Designing an antibody Fv against a SUI1 homolog

How does an antibody grip a surface where charged and oily side chains lie side by side? This site on the protein translation factor SUI1 homolog mixes lysines and aspartates, which are costly to pull out of water, with hydrophobic groups on helices and loops. Every structure and binding outcome here is a prediction, with no measurement behind it.

Target sequence: MVDSDIQIPTSFDPFAEAEITDATGSTKEYVHIRIQQRNGRKSLTTVQGLKKELSYDKILKDLKKALCCNGTVVNDKELGKVIQLQGDQRKNVSTFIVQAGIVKKDQIKVHNF

Starting Fv: VH: EVQLVQSGAEVKKPGASVKVSCKASGYTFTYFVMHWVRQAPGQGLEWIGGIHLYLGKTIYRRKFQGRVTMTADTSTSTVYMELSSLRSEDTAVYYCARAYLYGLEYWGQGTLVTVSS VL: DVQVTQSPSSLSASVGDRVTITCRSSQSLKDRNGDNELSWYLHKPGKAPQLLIYEASNLASGVPDRFSGSGSGTDFTLTISSLQPEDFATYYCMQTYSDPYTFGQGTKVEIK

Binder residues are marked HC (heavy chain) or LC (light chain) and numbered sequentially along each chain; unmarked residues are the target's. In the starting model, HC Y31 and HC Y54 hydrogen-bond to D62, HC L55 rests against I102, and LC D31, LC D35, LC E37 and LC E55 form salt bridges with K105. Each mutant is built on the best design so far and compared with it.

Mutant 1. Should HC Y31R + HC F32K + HC Y102V + LC D31I go into the affinity-maturation round? Prediction: No; it seems to undermine binding severely. The edits remove aromatic rings that lie against F96, Q99 and V98, along with a hydrogen bond to D62 and a salt bridge to K105. The mutant cannot be placed reliably on the target, so its new contacts are unknown and no single edit takes the blame. The starting design stays.

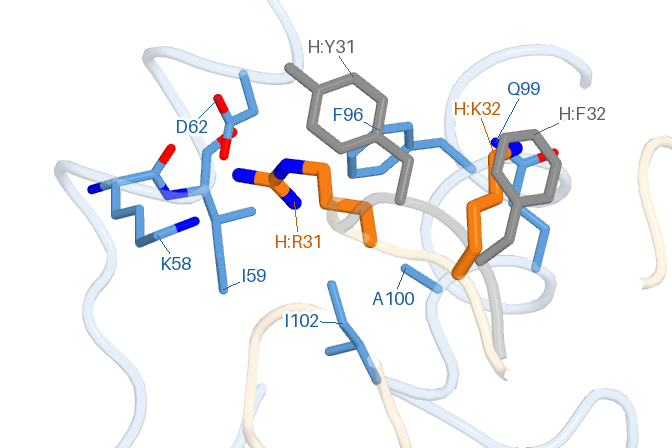
HC Y31R + HC F32K near target D62, F96 and Q99, with old side chains gray, new ones orange and target residues blue. Only one of the repeated predictions is pictured each time, with dashes for its possible hydrogen bonds; the text goes by what most predictions agree on, which may be fewer bonds.

Mutant 2. LC D31Y + LC R32L: good idea or bad idea for binding? Prediction: Bad idea; modelled binding drops sharply. In CDR-L1, the new tyrosine still touches K105 and D106 but cannot form the aspartate's salt bridge. The leucine gives up the arginine's contact with D22 and hydrogen bond to Y30. The binder also shifts, breaking the bond from LC N33 to the K105 backbone. These polar losses plausibly explain the drop, and neither edit is kept.

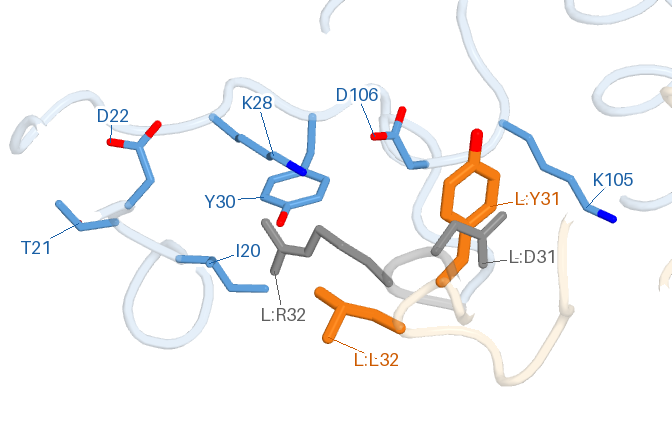
LC D31Y + LC R32L beside target D22, Y30, K105 and D106.

Mutant 3. Would you say HC L101Y + LC S98V pushes affinity up or down? Prediction: Up. In CDR-H3, the leucine only grazes T95, whereas the tyrosine hydrogen-bonds to it and lies against T95, V98 and K105. A ring tipped with a hydroxyl suits this partly polar helical surface. LC position 98 makes no lasting contact either way, so the tyrosine is the likelier cause, though it is not tested alone. Both edits carry forward.

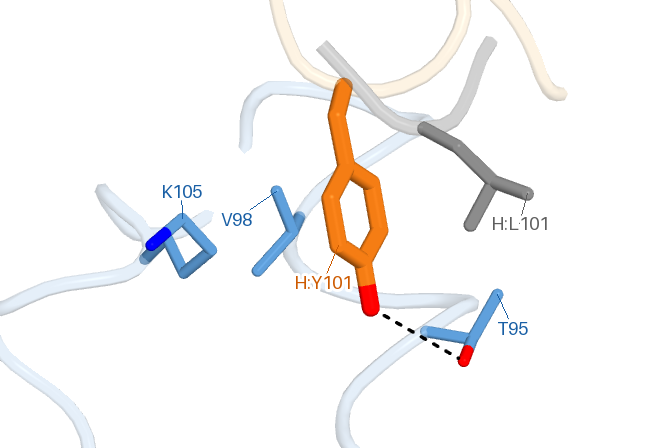
HC L101Y with target T95, V98 and K105.

Mutant 4. Claim: HC V33I + HC Y101R + LC D35S + LC E37P is expected to bind better than the best design so far. Agree or disagree? Prediction: Disagree; it binds far worse in the model. The mutant gives up the new tyrosine and the acids at LC positions 35 and 37 that pair with K105, while enlarging HC V33 at the edge of contact. Proline may also distort the backbone. No dependable complex emerges to separate these effects, and the edits are dropped.

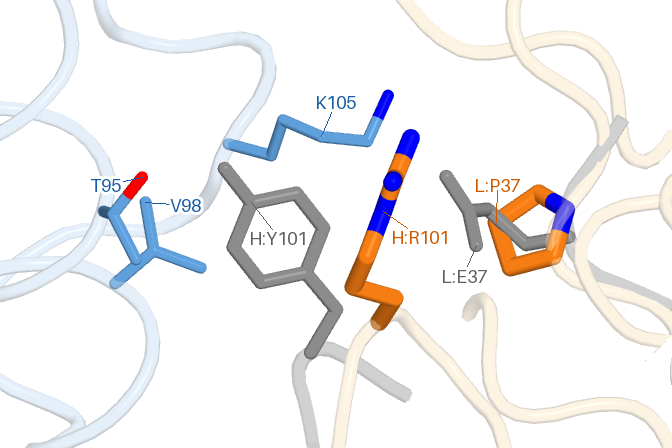
HC Y101R + LC E37P near target T95, V98 and K105.

Mutant 5. A basic question: what does HC T30I + HC Y31W + HC Y101L + HC L104F do to affinity? Prediction: Reduces it. The CDR-H1 tryptophan spreads onto K65 and A66 but lacks the tyrosine's hydrogen bond to D62. Returning HC position 101 to leucine forfeits its hold on T95, V98 and K105. HC I30 merely brushes K58, HC F104 makes no lasting contact, and a shift costs CDR-L1 some interactions. Extra bulk apparently fails to repay these losses, so mutant 3 stands.

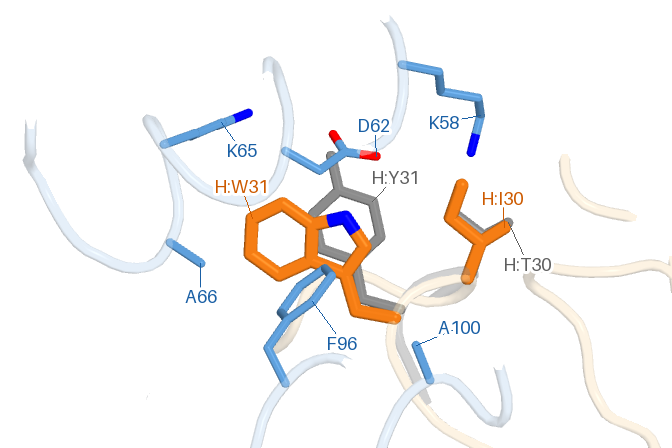
HC T30I + HC Y31W beside target K58, D62, K65, A66 and F96.

Mutant 6. How would you rate LC E55D as a modification to binding? Prediction: Neutral, most likely. The shorter acid in CDR-L2 keeps its salt bridge to K105. The binder adjusts, and LC E37 goes from pairing with that lysine to simply touching it. This acidic cluster seems to tolerate some rearrangement while its charges remain. The edit is not adopted.

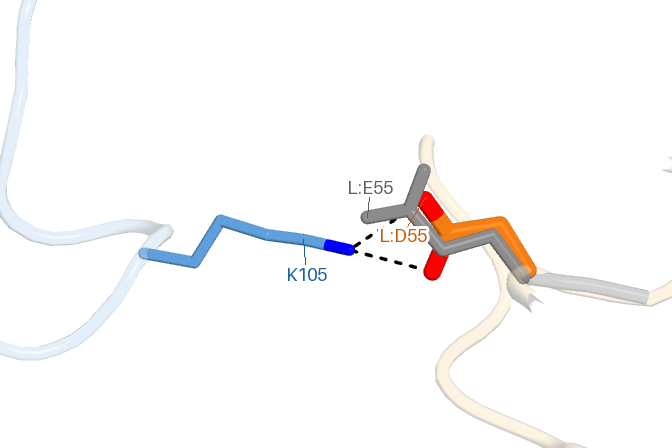
LC E55D with target K105.

Mutant 7. Does HC F32M + HC Y101V belong in the affinity-maturation round? Prediction: No; it seems to weaken binding greatly. Flexible methionine replaces the ring against Q99, and valine has neither the reach nor the hydroxyl that HC Y101 offers T95. Lost aromatic packing is a reasonable guess, but the bound arrangement is too uncertain to confirm it. Mutant 3 remains the best design so far.

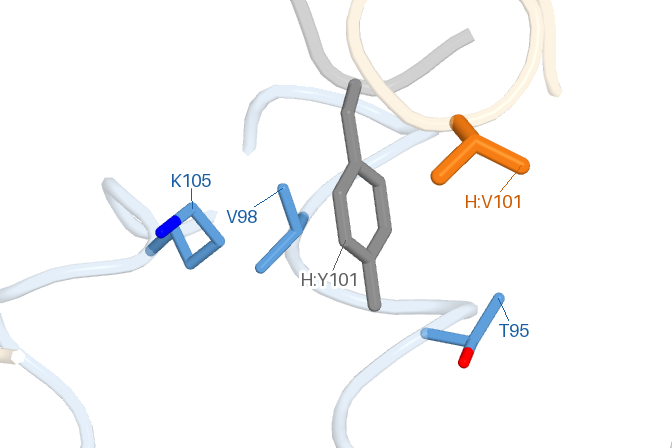
HC Y101V near target T95, V98 and K105.

Mutant 8. What about LC D99Y: good idea or bad? Prediction: Good idea; computed affinity rises. The CDR-L3 aspartate has no stable partner, while the tyrosine settles against P14 and F15 in the target's N-terminal loop. Proline and phenylalanine both make good surfaces for an aromatic ring. As the binder shifts, HC H52 also meets that pair and hydrogen-bonds to the G101 backbone, although LC N33 releases the K105 backbone. This lone edit earns the credit and carries forward.

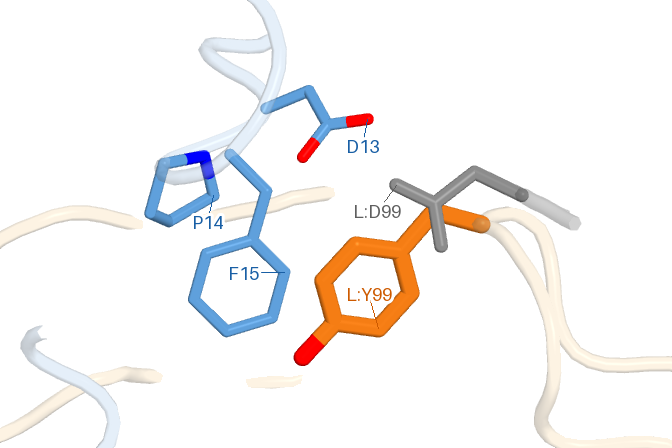
LC D99Y beside target D13, P14 and F15.

Mutant 9. In your opinion, does HC H52Y + HC E105D move affinity up or down? Prediction: Neither direction, it seems. The CDR-H2 tyrosine reaches F12 and still touches G101, but loses the histidine's hydrogen bond and its contacts with P14 and F15. A shift also breaks hydrogen bonds from HC Y101 to T95 and from LC Y97 to K104. HC position 105 stays out of contact. The trades appear to cancel, and mutant 8 stands.

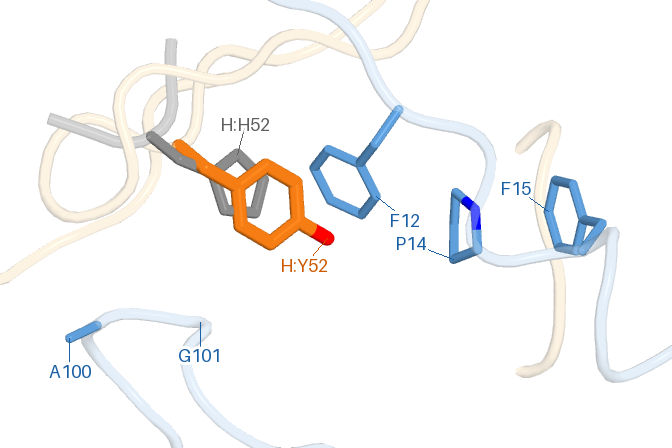
HC H52Y with target F12, P14, F15 and G101.

Mutant 10. Claim: HC V33I + LC E37W improves predicted binding over the best design so far. Agree or disagree? Prediction: Disagree; it comes out far worse. HC V33 only skims Q99, A100 and G101, and isoleucine might crowd them. Tryptophan puts a bulky neutral ring where an acid pairs with K105. Without a trustworthy model of the complex, either explanation remains open. Neither edit is kept.

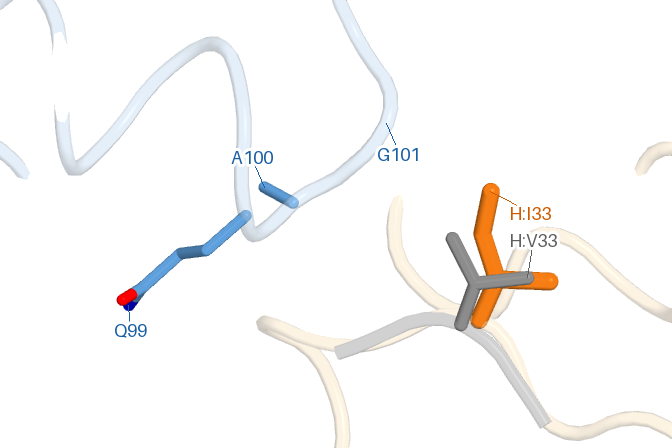
HC V33I near target Q99, A100 and G101.

Mutant 11. Put simply, what does LC D35Q + LC E37W do to affinity? Prediction: Reduces it greatly. Both original CDR-L1 acids form salt bridges with K105, and neither replacement is charged. No clear binding geometry emerges. With the heavy chain untouched, the loss traces to this pair, perhaps through missing charge, added bulk or both. Mutant 8 stays.

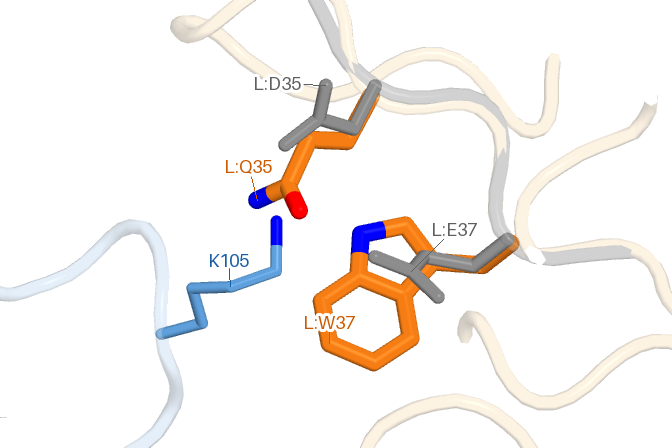
LC D35Q + LC E37W beside target K105.

Mutant 12. What rating would you give HC Y31E + HC I59L + HC Y101D + HC Y102D for binding? Prediction: Very harmful, most likely. Acids replace tyrosines that contact D62, F96, T95, V98 and K105, and the isoleucine against D13 changes shape. HC E31 could be repelled by D62, but the mutant's position on the target is unresolved and the edits cannot be judged separately. The set is dropped.

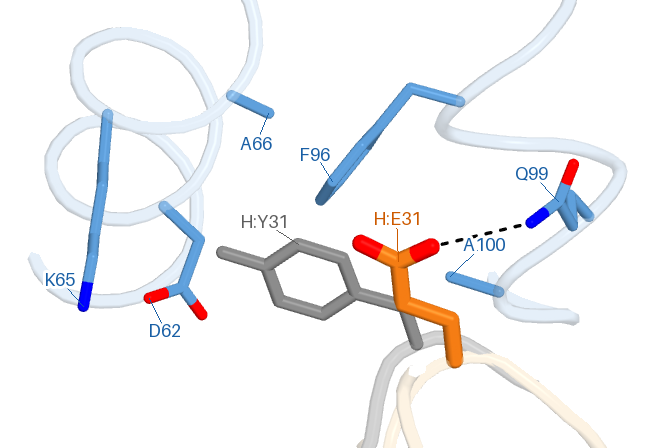
HC Y31E near target D62, F96 and A100.

Mutant 13. Should HC H52Y + HC Y102D + HC E105D + LC Y97H go into the affinity-maturation round? Prediction: Yes; it seems to boost binding. HC Y52 lies against F12, P14 and G101, and LC H97 preserves the backbone hydrogen bond with K104. HC D102 gives up the tyrosine's hold on K105, and HC Y101 no longer leans on T95. Meanwhile LC E37 moves its salt bridge from K105 to K104, and LC R32 reaches K28. Since HC H52Y + HC E105D looks neutral in mutant 9, the gain seems to need one or both of the other edits, though their own contacts do not explain it. All four carry forward.

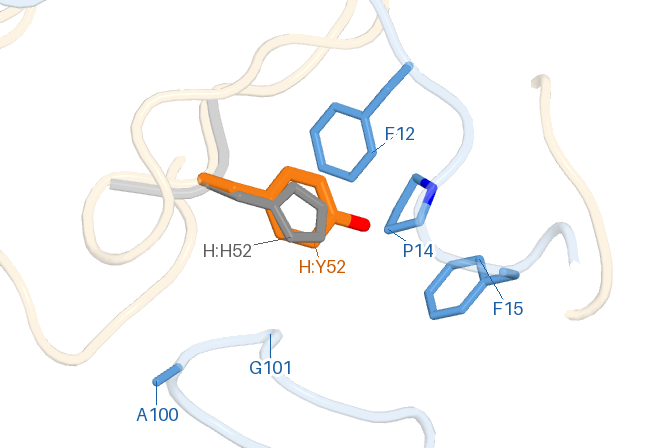
HC H52Y beside target F12, P14, F15 and G101.

Mutant 14. HC L55D: good idea or bad idea for binding? Prediction: Bad idea; expected binding falls steeply. The CDR-H2 leucine rests on I102, one hydrophobic side chain against another. Aspartate would probably have to shed water there with no charge to compensate, although no reliable complex is available to show this. The leucine stays.

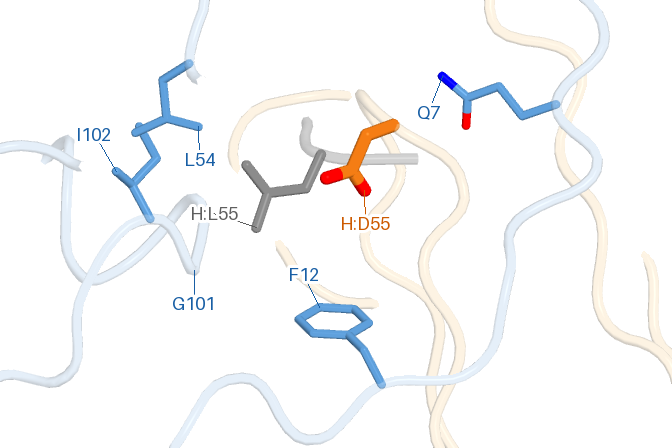
HC L55D near target F12, L54 and I102.

The best design overall is mutant 13, predicted to bind far better than the start. It carries HC H52Y + HC L101Y + HC Y102D + HC E105D + LC Y97H + LC S98V + LC D99Y.

Final Fv: VH: EVQLVQSGAEVKKPGASVKVSCKASGYTFTYFVMHWVRQAPGQGLEWIGGIYLYLGKTIYRRKFQGRVTMTADTSTSTVYMELSSLRSEDTAVYYCARAYYDGLDYWGQGTLVTVSS VL: DVQVTQSPSSLSASVGDRVTITCRSSQSLKDRNGDNELSWYLHKPGKAPQLLIYEASNLASGVPDRFSGSGSGTDFTLTISSLQPEDFATYYCMQTHVYPYTFGQGTKVEIK

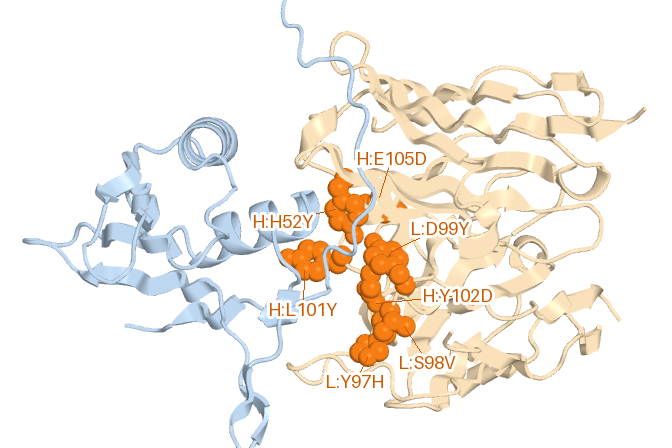
The whole final complex, with the target pale blue, the binder pale orange and side chains that differ from the start as orange spheres.

So what does this target want? On its hydrophobic loop residues, the predictions favor a nonpolar side chain at HC 55 against I102 and an aromatic ring at LC 99 against P14 and F15, each supported by a single edit. On its helices, they favor tyrosines: HC Y31 at D62 and F96, and HC Y101 at V98 and K105, though that evidence comes from combined edits. HC Y54 also bonds to D62 but is never varied.

Around K104 and K105, the predictions favor acids at LC 31, 35, 37 and 55, with either aspartate or glutamate serving at LC 55. HC 102 can do without its ring, at least alongside the final edits. The changes to avoid, on these predictions, are neutralizing the light-chain acids, stripping the rings from HC 31, 32 and 101, and placing an acid against I102.